# Fitting an antibody Fv to an acidic face of a DUF1858 protein

The site on this Lactobacillaceae DUF1858 domain-containing protein posed a problem of charge. Its helices, strands and loops were rich in aspartate and glutamate and offered few large hydrophobic side chains. Covering a carboxylate strips away its water, a cost usually repaid through hydrogen bonds or salt bridges.

Target sequence: MSQKVIDFEVPIHQLAQEYPDFVDIMYSIGFTKIKVPGMLNTVGKIINLKKGSKAMGIPQDKIAQAFEERGYELKNYDQ

Starting Fv: VH: QVQLVQSGAEVKKPGASVKVSCKASGYTFSTPPINWVRQAPGQGLEWMGWIRLNTGKTNYAQKVQGRVTMTADTSTSTAYMDLRSLRSDDTAVYYCARFLNIETGGTLEKEVVWGQGTTVTVSS VL: DIVMTQTPLSLSVTPGQPASISCKSSQSLTDLEGYIYLYWYLQKPGQPPQLLIYEASKRASGVPDRFSGSGSGTDFTLKISRVEAEDVGIYYCMQDRDLSVTFGQGTKVEIK

Predicted starting complex, target first:
């Protein structure tokens, strides 16, 4: 199977296009606005997971854990 | 062949500090955090916290907050747990552990790797 | 913190008989998409814990099918259909939902 990698420095829109389960995983941990119509195609093209974490008040570690539990590797995330 | 190898047993007096090491091998350093779990004689498992080796980010259990510091040396892939102001009820086996995701025949499965344990004895 | 409560705390079982262990959490361990943050471990004497069950019901690699897990939300069960001598030890449930980990108190399983 191909390596699955979540890069915290790429736009959220790009990750959602690349990985079919990305939106659902983000929703599961409280990023509920990610399913708001139009949000991915506007705000999601501008912000990455670092900025999204800060904006939504969801710690980067919680995002990291959720993706690691589903078999993803992580890139470019830090405190 | 993922392994966690811990430092040897320690005997300490109340009020001292102990630093236990956990060396990771057989996988990339960017994988899930290393957890520290202790077990007093005849008692259950008690989670102490975790550290992500590549970022140094930590999360501590409330019971040990203020007395524990977890650090990492990325050049040696080694995590450290430093427990200060030791009391007799800190006598325990201290484990490091890491949660892994492993592909087996095209399915994603979970595995947990434990260190061998480090016995810390605190006695006056 | 999510409190994990196991019952019973001790079992004495005749070989070949079933055993059942309950674990209850103070908060739901099932997320918005149905993922379950519940694990079962066996700690044999003198050994580190070993994973038996993850996501409440999935057996870890190499775990015999006499072990089964069930439950969702706050109520979980581990069953051993026929207890064998090698199953002796202390069983723990564990959760990791909110970046913090908590264990149940443990259930000691002994052979009569």
């Amino acid at each position: 199977m191909s390596q699955k990698v979540i890069d915290f420095e790429v736009p959220i829109h790009q990750l959602a296009q690349e990985y079919p389960d990305f939106v659902d995983i983000m929703y599961s941990i409280g990023f509920t606005k990610i399913k708001v119509p139009g949000m991915l195609n506007t705000v999601g093209k501008i912000i990455n997971l670092k900025k999204g974490s800060k904006a939504m008040g969801i710690p980067q570690d919680k995002i990291a854990q959720a993706f690691e539990e589903r078999g993803y590797e992580l890139k470019n995330y830090d405190q | 062949q993922v392994q966690l190898v811990q430092s040897g047993a320690e005997v300490k007096k109340p009020g001292a500090s102990v630093k236990v090491s956990c060396k990771a091998s057989g996988y990339t350093f960017s994988t899930p955090p290393i957890n520290w779990v202790r077990q007093a004689p005849g008692q259950g498992l008690e989670w102490m916290g975790w550290i992500r080796l590549n970022t140094g980010k930590t999360n501590y259990a409330q019971k040990v907050q203020g007395r524990v510091t977890m650090t990492a040396d990325t050049s040696t892939s080694t995590a450290y747990m430093d427990l200060r102001s030791l009391r007799s009820d800190d006598t325990a086996v201290y484990y490091c552990a890491r949660f892994l995701n492993i592909e087996t025949g095209g399915t994603l499965e979970k595995e947990v790797v434990w260190g061998q344990g480090t016995t810390v004895t605190v006695s006056s | 913190d999510i409190v994990m409560t196991q019952t019973p705390l001790s079992l004495s079982v005749t070989p070949g008989q079933p055993a059942s262990i309950s674990c209850k959490s103070s908060q739901s361990l099932t997320d918005l998409e149905g993922y379950i943050y519940l694990y079962w471990y066996l700690q044999k004497p003198g050994q580190p814990p070993q994973l038996l069950i993850y996501e409440a019901s999935k057996r870890a690699s190499g775990v015999p099918d006499r072990f089964s897990g069930s439950g969702s939300g706050t109520d979980f069960t581990l069953k051993i259909s026929r207890v064998e001598a090698e199953d002796v030890g202390i069983y723990y449930c564990m959760q990791d939902r909110d970046l913090s980990v908590t264990f149940g108190q443990g259930t000691k399983v002994e052979i009569k």

All structures and binding effects described here were computed, not observed experimentally. HC and LC mark the binder's heavy and light chains, and residues without a chain label belong to the target. Numbering is sequential along each chain. Every step began from the parent, the best design up to that point.

## Step 1: HC P32->K + HC K110->G + LC D96->Y

HC P32 grazed E68 and HC K110 grazed E69, while LC D96 made a backbone hydrogen bond to Q65 and sat near the like charge of E69. Against the target, this form was predicted to perform on a par with the parent, which was retained.

HC K32 formed a salt bridge with E73, LC Y96 packed against Q65, and HC G110 made no stable contact. Gains and losses may have cancelled.

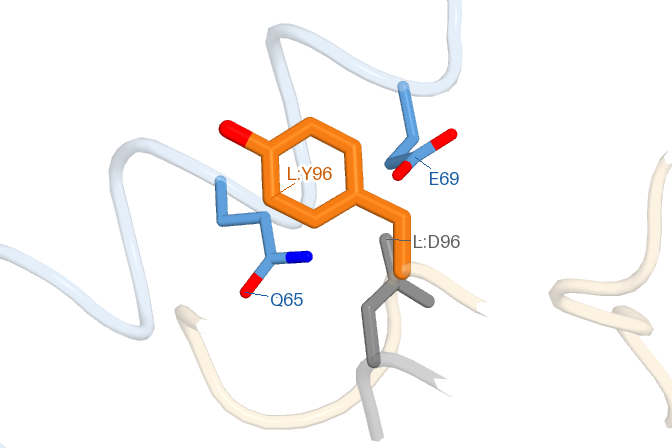
LC D96->Y beside Q65 and E69, with the old side chain gray, the new one orange and target residues blue. Here and below, any dashes link polar atoms that lie close in one sampled model; the text goes by what most predictions agree on, which may be fewer bonds.

## Step 2: HC P32->L

HC P32, in CDR-H1, only brushed E68. As for leucine there, the binder ended up with far worse predicted binding. No reliable complex emerged, and proline's faint contact did not explain the loss.

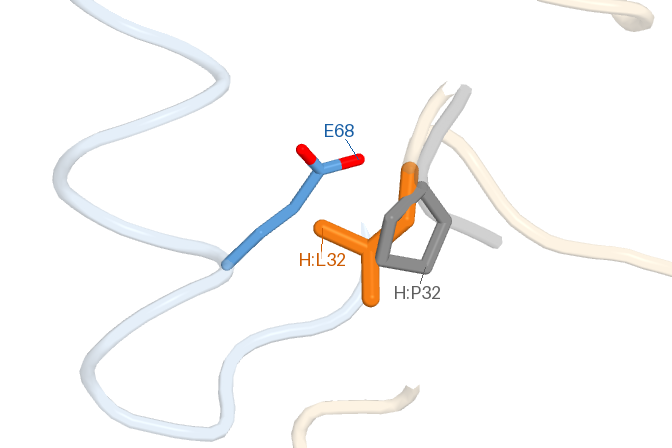
HC P32->L near E68, overlaid on the parent's pose.

## Step 3: HC S30->R + HC N101->E + LC L32->H

HC S30 skimmed E68, E73 and L74. HC N101 hydrogen-bonded to the E68 backbone and touched G71, and LC L32 rested on Y27 and S28. Taken together, the changes appeared to disfavor binding strongly in the model.

The binder could not be placed with confidence. A new carboxylate near E68 and a more polar side chain against Y27 were both plausible costs.

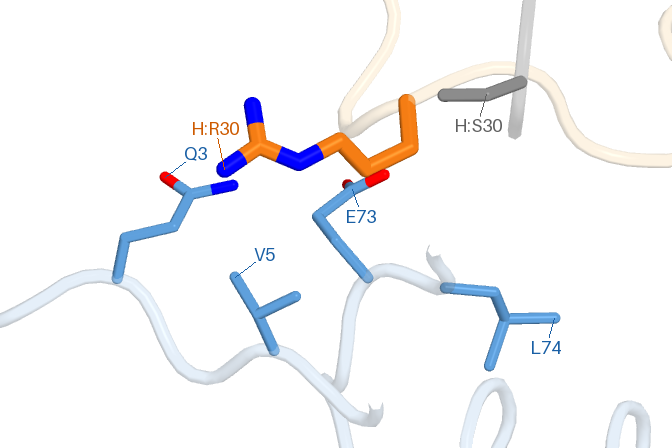
HC S30->R near E73 and L74, overlaid on the parent's pose.

## Step 4: LC L32->F

LC L32, in CDR-L1, lay against the helical residues Y27 and S28. With phenylalanine there, the binder was expected to bind the target less readily. Its pose was uncertain, but the larger, rigid ring may have fitted this surface less well than leucine.

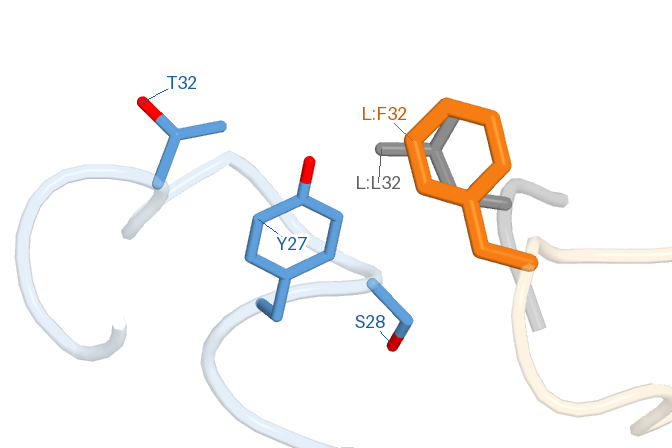
LC L32->F with target Y27, S28 and T32.

## Step 5: LC E33->K + LC Y37->F + LC L99->V

LC E33 paired with K35 despite lying close to acidic D24. LC Y37 leaned on E69, and LC L99 covered P59, D61, K62 and Q65. Against the target, this form was computed to perform far worse than the parent.

No dependable pose resulted. The lysine may have repelled K35, although the lost hydroxyl or shorter aliphatic side chain could also have mattered.

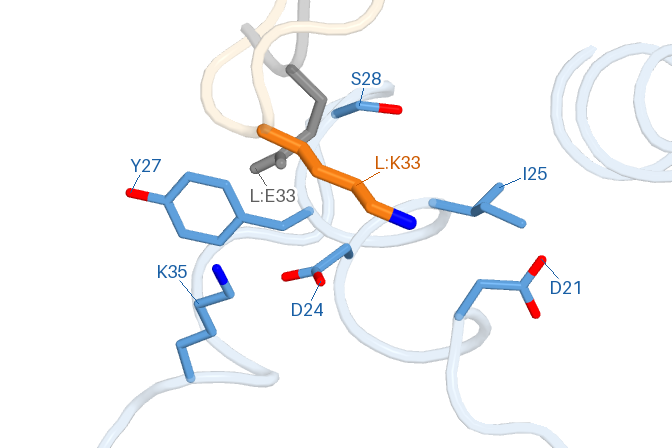
LC E33->K with D24, Y27, S28 and K35.

## Step 6: LC D96->T

LC D96, in CDR-L3, held Q65 through a backbone hydrogen bond but put its carboxylate near E69. As for threonine, the binder ended up binding better in the prediction, and it became the parent.

LC T96 kept the backbone bond and hydrogen-bonded to E69. That glutamate also gained a salt bridge with HC K110 and a hydrogen bond from LC Y39, while LC Y37 bonded to R70. Replacing a repelling charge with a small donor probably let the binder close around E69.

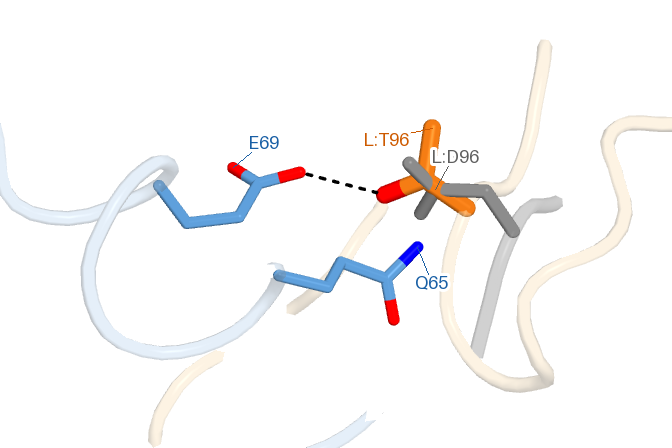
LC D96->T with Q65 and E69.

## Step 7: HC P32->R

HC P32 still made only glancing contact with E68. Taken on its own, arginine appeared to disfavor modelled binding heavily. There was no trustworthy pose to show why, but adding a positive charge near an acid was evidently not enough.

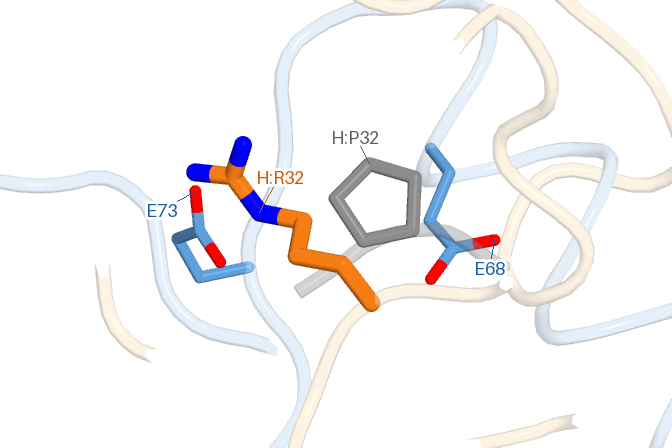
HC P32->R near E68 and E73, overlaid on the parent's pose.

## Step 8: HC T31->V + HC K57->V + LC Y39->D

HC T31 brushed E68 and E73, HC K57 paired with D61 and hydrogen-bonded to Q79, and LC Y39 bonded to E69. So altered, the binder was predicted to bind the target much less readily.

Its placement was unresolved. Valine could not replace lysine's polar contacts, and the aspartate probably brought repulsion back to E69.

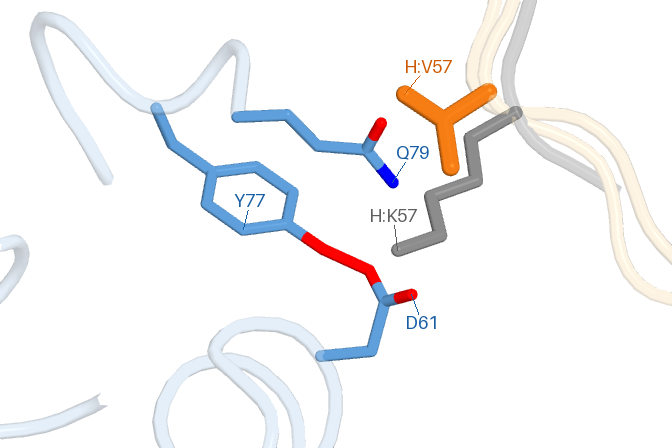
HC K57->V with D61, Y77 and Q79.

## Step 9: HC P32->R + LC Y35->F + LC V101->F

HC P32 grazed E68, LC Y35 hydrogen-bonded to E69 while lying across it and R70, and LC V101 had no lasting contact. Against the target, this form was predicted to outperform the parent, and all three changes were carried forward.

HC R32 settled against E68, LC F35 kept the ring contacts without the hydrogen bonds, and LC F101 reached Q65. HC K57 added a salt bridge with D78. Since the arginine alone had fared badly, its effect seemed to depend on one or both phenylalanines.

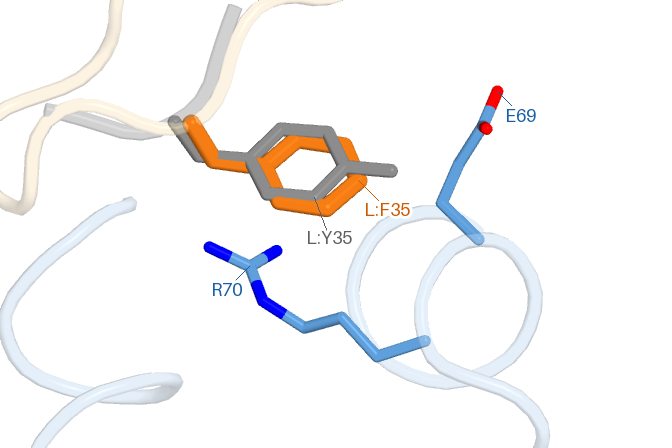
LC Y35->F with E69 and R70.

## Step 10: HC K57->N + HC N101->Q + LC L99->N

HC K57 bridged to D61 and D78, HC N101 touched G71, and LC L99 covered D61 and Q65. As for these three amides, the binder ended up with far worse computed binding.

No convincing complex formed. Lost salt bridges or lost leucine packing may have contributed, but their effects could not be separated.

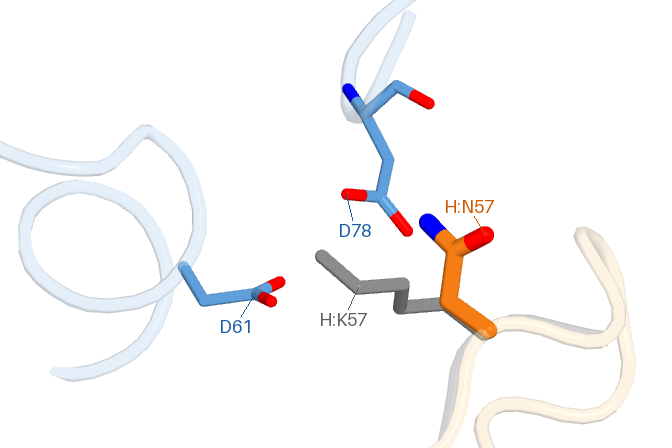
HC K57->N near D61 and D78, overlaid on the parent's pose.

## Step 11: HC R52->F + HC E103->L + LC T96->Y

HC R52, in CDR-H2, formed salt bridges with D61 and E68 and hydrogen-bonded to Y77. HC E103 skimmed M1 and S2, and LC T96 bonded to Q65 and E69. Taken as a set, the changes appeared to disfavor predicted binding sharply.

The pose was unreliable. Losing the arginine was a likely cause, since phenylalanine could compensate neither carboxylate.

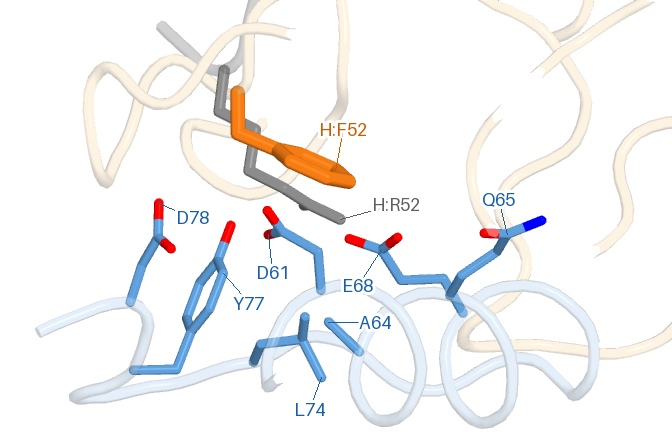
HC R52->F near D61, E68 and Y77, overlaid on the parent's pose.

## Step 12: LC E33->A

LC E33 lay against Y27, S28 and the like-charged D24, and paired with K35. With alanine instead, the binder was expected to bind the target less readily.

LC A33 touched only D24. HC L100 gained packing, while HC N101 and HC K110 lost some. Relief from repulsion apparently did not repay the missing salt bridge and surface contact.

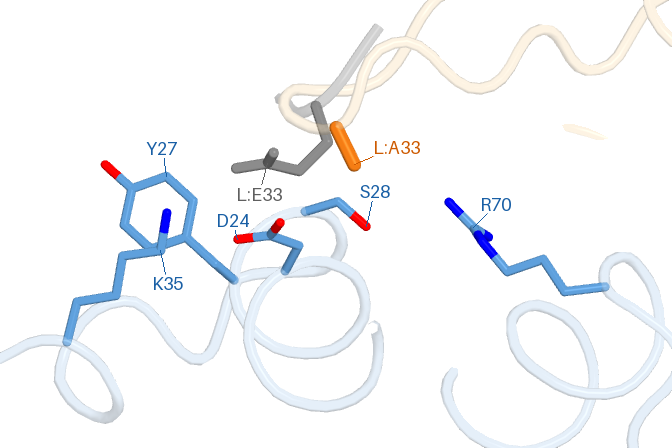
LC E33->A with D24, Y27, S28 and K35.

## Step 13: HC K57->S + HC F99->H + LC E33->A

HC K57 paired with D61 and D78, HC F99 had no persistent target contact, and LC E33 paired with K35 beside D24. Against the target, this form performed better than the parent in the model and replaced it.

HC S57 hydrogen-bonded to D61, HC H99 stayed off the target, and LC A33 touched D24. HC T31 gained a hydrogen bond to E68, and HC N54 one to the Y77 backbone. Because the alanine alone had been unfavorable, one or both HC changes probably made the difference, perhaps by letting the HC loops sit closer.

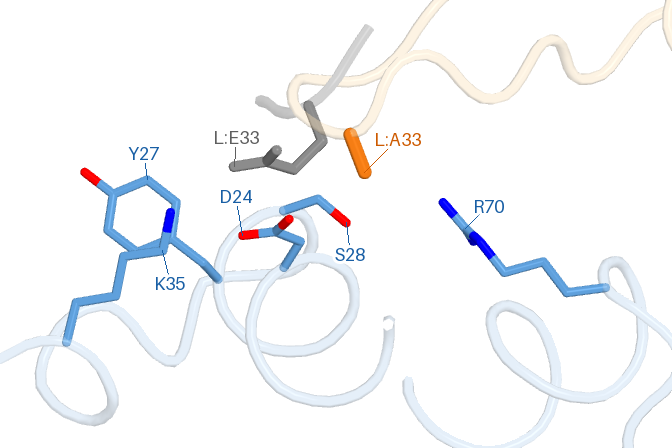
LC E33->A among D24, Y27, S28, K35 and R70.

## Step 14: HC W50->Y + LC R97->S + LC L99->Q

HC W50 rested on D61, LC R97 brushed K62 and Q65, and LC L99 covered D61 and Q65. As for this combination, the binder ended up with worse predicted binding.

HC Y50 and LC Q99 both hydrogen-bonded to D61, but HC S57 lost its own bond there. LC F101 left Q65, and LC S97 made no stable contact. The new donors may have displaced useful contacts rather than adding to them.

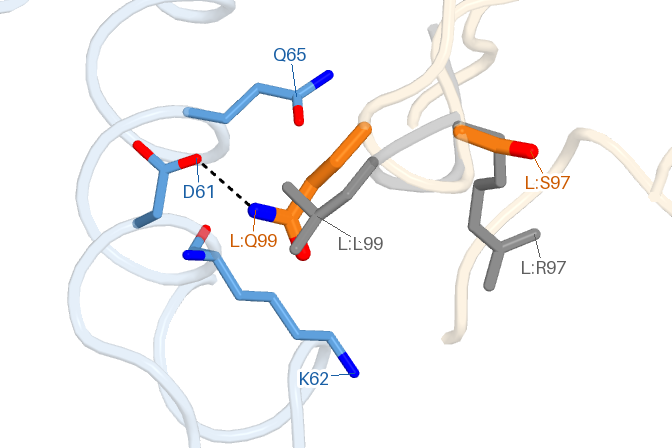
LC L99->Q + LC R97->S with D61, K62 and Q65.

## Step 15: HC R32->K + HC N54->F + LC Y37->D

HC R32 bonded to the backbones of E68 and Y72 and paired with E73. HC N54 bonded to the Y77 backbone, and LC Y37 lay on E69 and bonded to R70. Taken together, the changes appeared to disfavor computed binding severely.

HC K32 held only E68, HC F54 lost contact, and LC D37 sat near E69. Repulsion there probably compounded the lost hydrogen bonds.

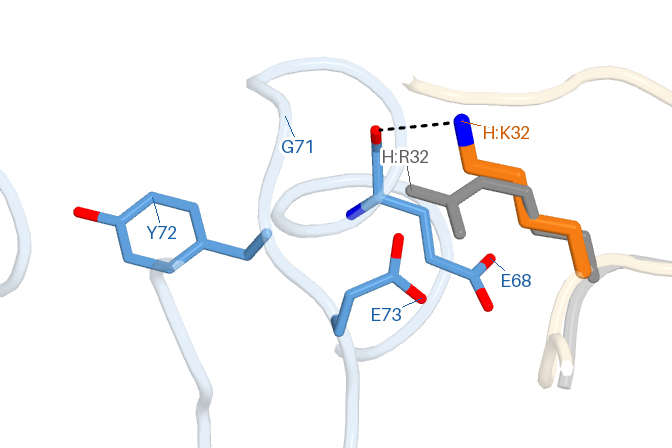
HC R32->K with E68, Y72 and E73.

## Step 16: LC Y39->N + LC R97->W + LC L99->V

LC Y39 hydrogen-bonded to E69, LC R97 grazed K62 and Q65, and LC L99 lay over D61 and Q65. With these changes, the binder was predicted to bind the target far less readily.

LC W97 engaged K62 and LC V99 kept leucine's partners, but LC N39 no longer reached E69. That loss was a plausible cause, though it was not tested alone.

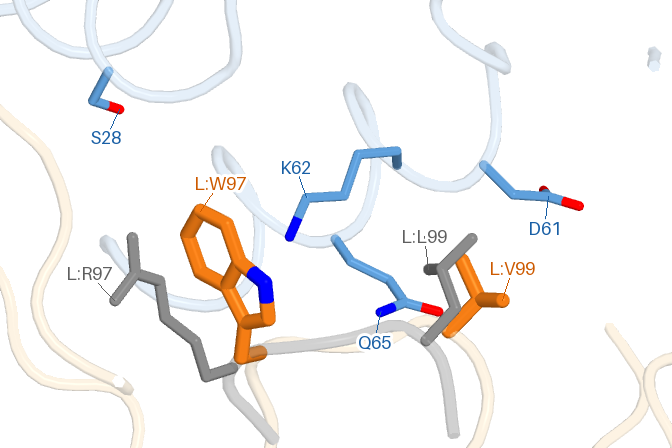
LC L99->V + LC R97->W with D61, K62 and Q65.

## Step 17: LC Y39->R

LC Y39, in CDR-L1, both packed against E69 and hydrogen-bonded to it. Against the target, the arginine form was modelled as about equal to the parent, which stayed in place.

LC R39 formed a salt bridge with E69 as HC K110 lost its own, and HC N101 gained bonds to E73 and the G71 backbone. E69 seemed simply to have exchanged one positive partner for another.

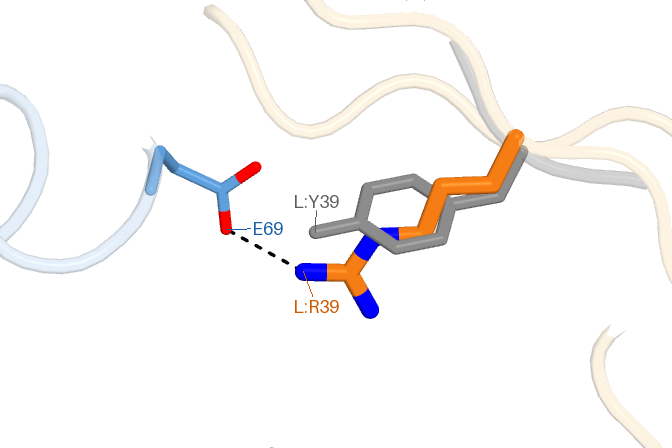
LC Y39->R with E69.

## Step 18: HC T31->L + HC G106->V + LC A33->D

HC T31 bonded to E68 and lay against L74 and Y77, HC G106 skimmed M1, and LC A33 touched D24. As for this set, the binder ended up with much poorer expected binding.

No credible pose was found. Leucine lacked threonine's hydroxyl for E68, and the aspartate may have been repelled by D24.

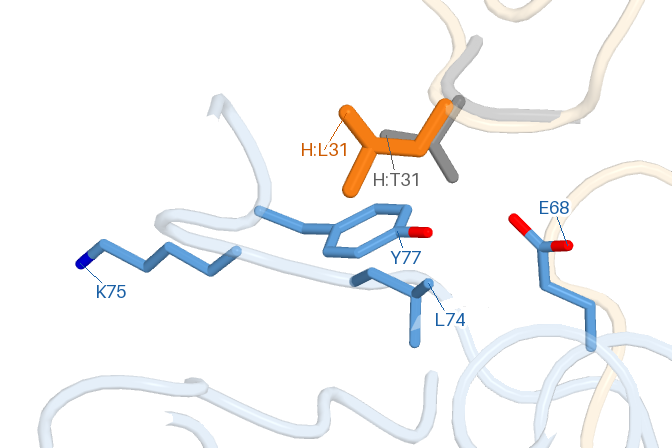
HC T31->L near E68, L74 and Y77, overlaid on the parent's pose.

## The resulting design

The best design came from step 13 and was predicted to bind far better than the start. It carried HC P32->R + HC K57->S + HC F99->H + LC E33->A + LC Y35->F + LC D96->T + LC V101->F.

Final Fv: VH: QVQLVQSGAEVKKPGASVKVSCKASGYTFSTRPINWVRQAPGQGLEWMGWIRLNTGSTNYAQKVQGRVTMTADTSTSTAYMDLRSLRSDDTAVYYCARHLNIETGGTLEKEVVWGQGTTVTVSS VL: DIVMTQTPLSLSVTPGQPASISCKSSQSLTDLAGFIYLYWYLQKPGQPPQLLIYEASKRASGVPDRFSGSGSGTDFTLKISRVEAEDVGIYYCMQTRDLSFTFGQGTKVEIK

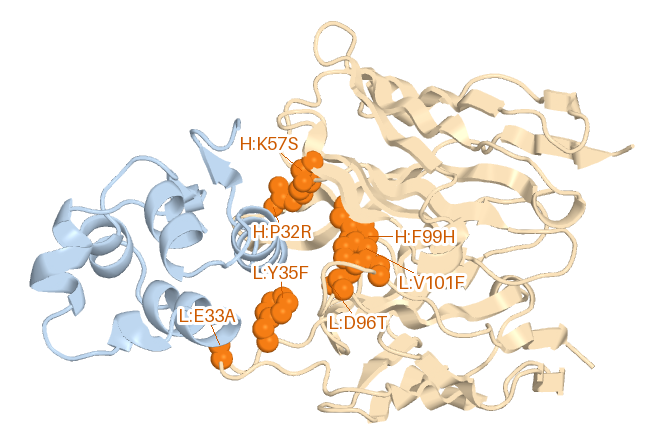
The final complex, with the target pale blue, the binder pale orange and side chains that differ from the start as orange spheres.

## What the predictions favored

The predictions favored surrounding the target's carboxylates with donors and positive charges. The clearest case was E69, met by a small hydroxyl at LC T96, a long donor at LC Y39 and the charge of HC K110, with the rings of LC F35 and LC Y37 alongside. HC R52 spanned D61 and E68, supported by hydroxyls at HC S57 and HC T31, while HC R32 reached E73 and HC N54 held the Y77 backbone.

The favored design also kept nonpolar packing: LC L32 on Y27 and S28, HC W50 and LC L99 on D61, and LC F101 on Q65. Most of these positions changed only in groups, so their individual worth remained an inference. Context mattered too, as HC P32->R and LC E33->A were unfavorable alone yet belonged to improved combinations.

The predictions argued against acids near E69 at LC 96 and, less directly, LC 37 and LC 39. They also disfavored a ring at LC 32, a lone swap of HC P32 for leucine or arginine, and combinations that removed HC R52 or made LC L99 shorter or polar.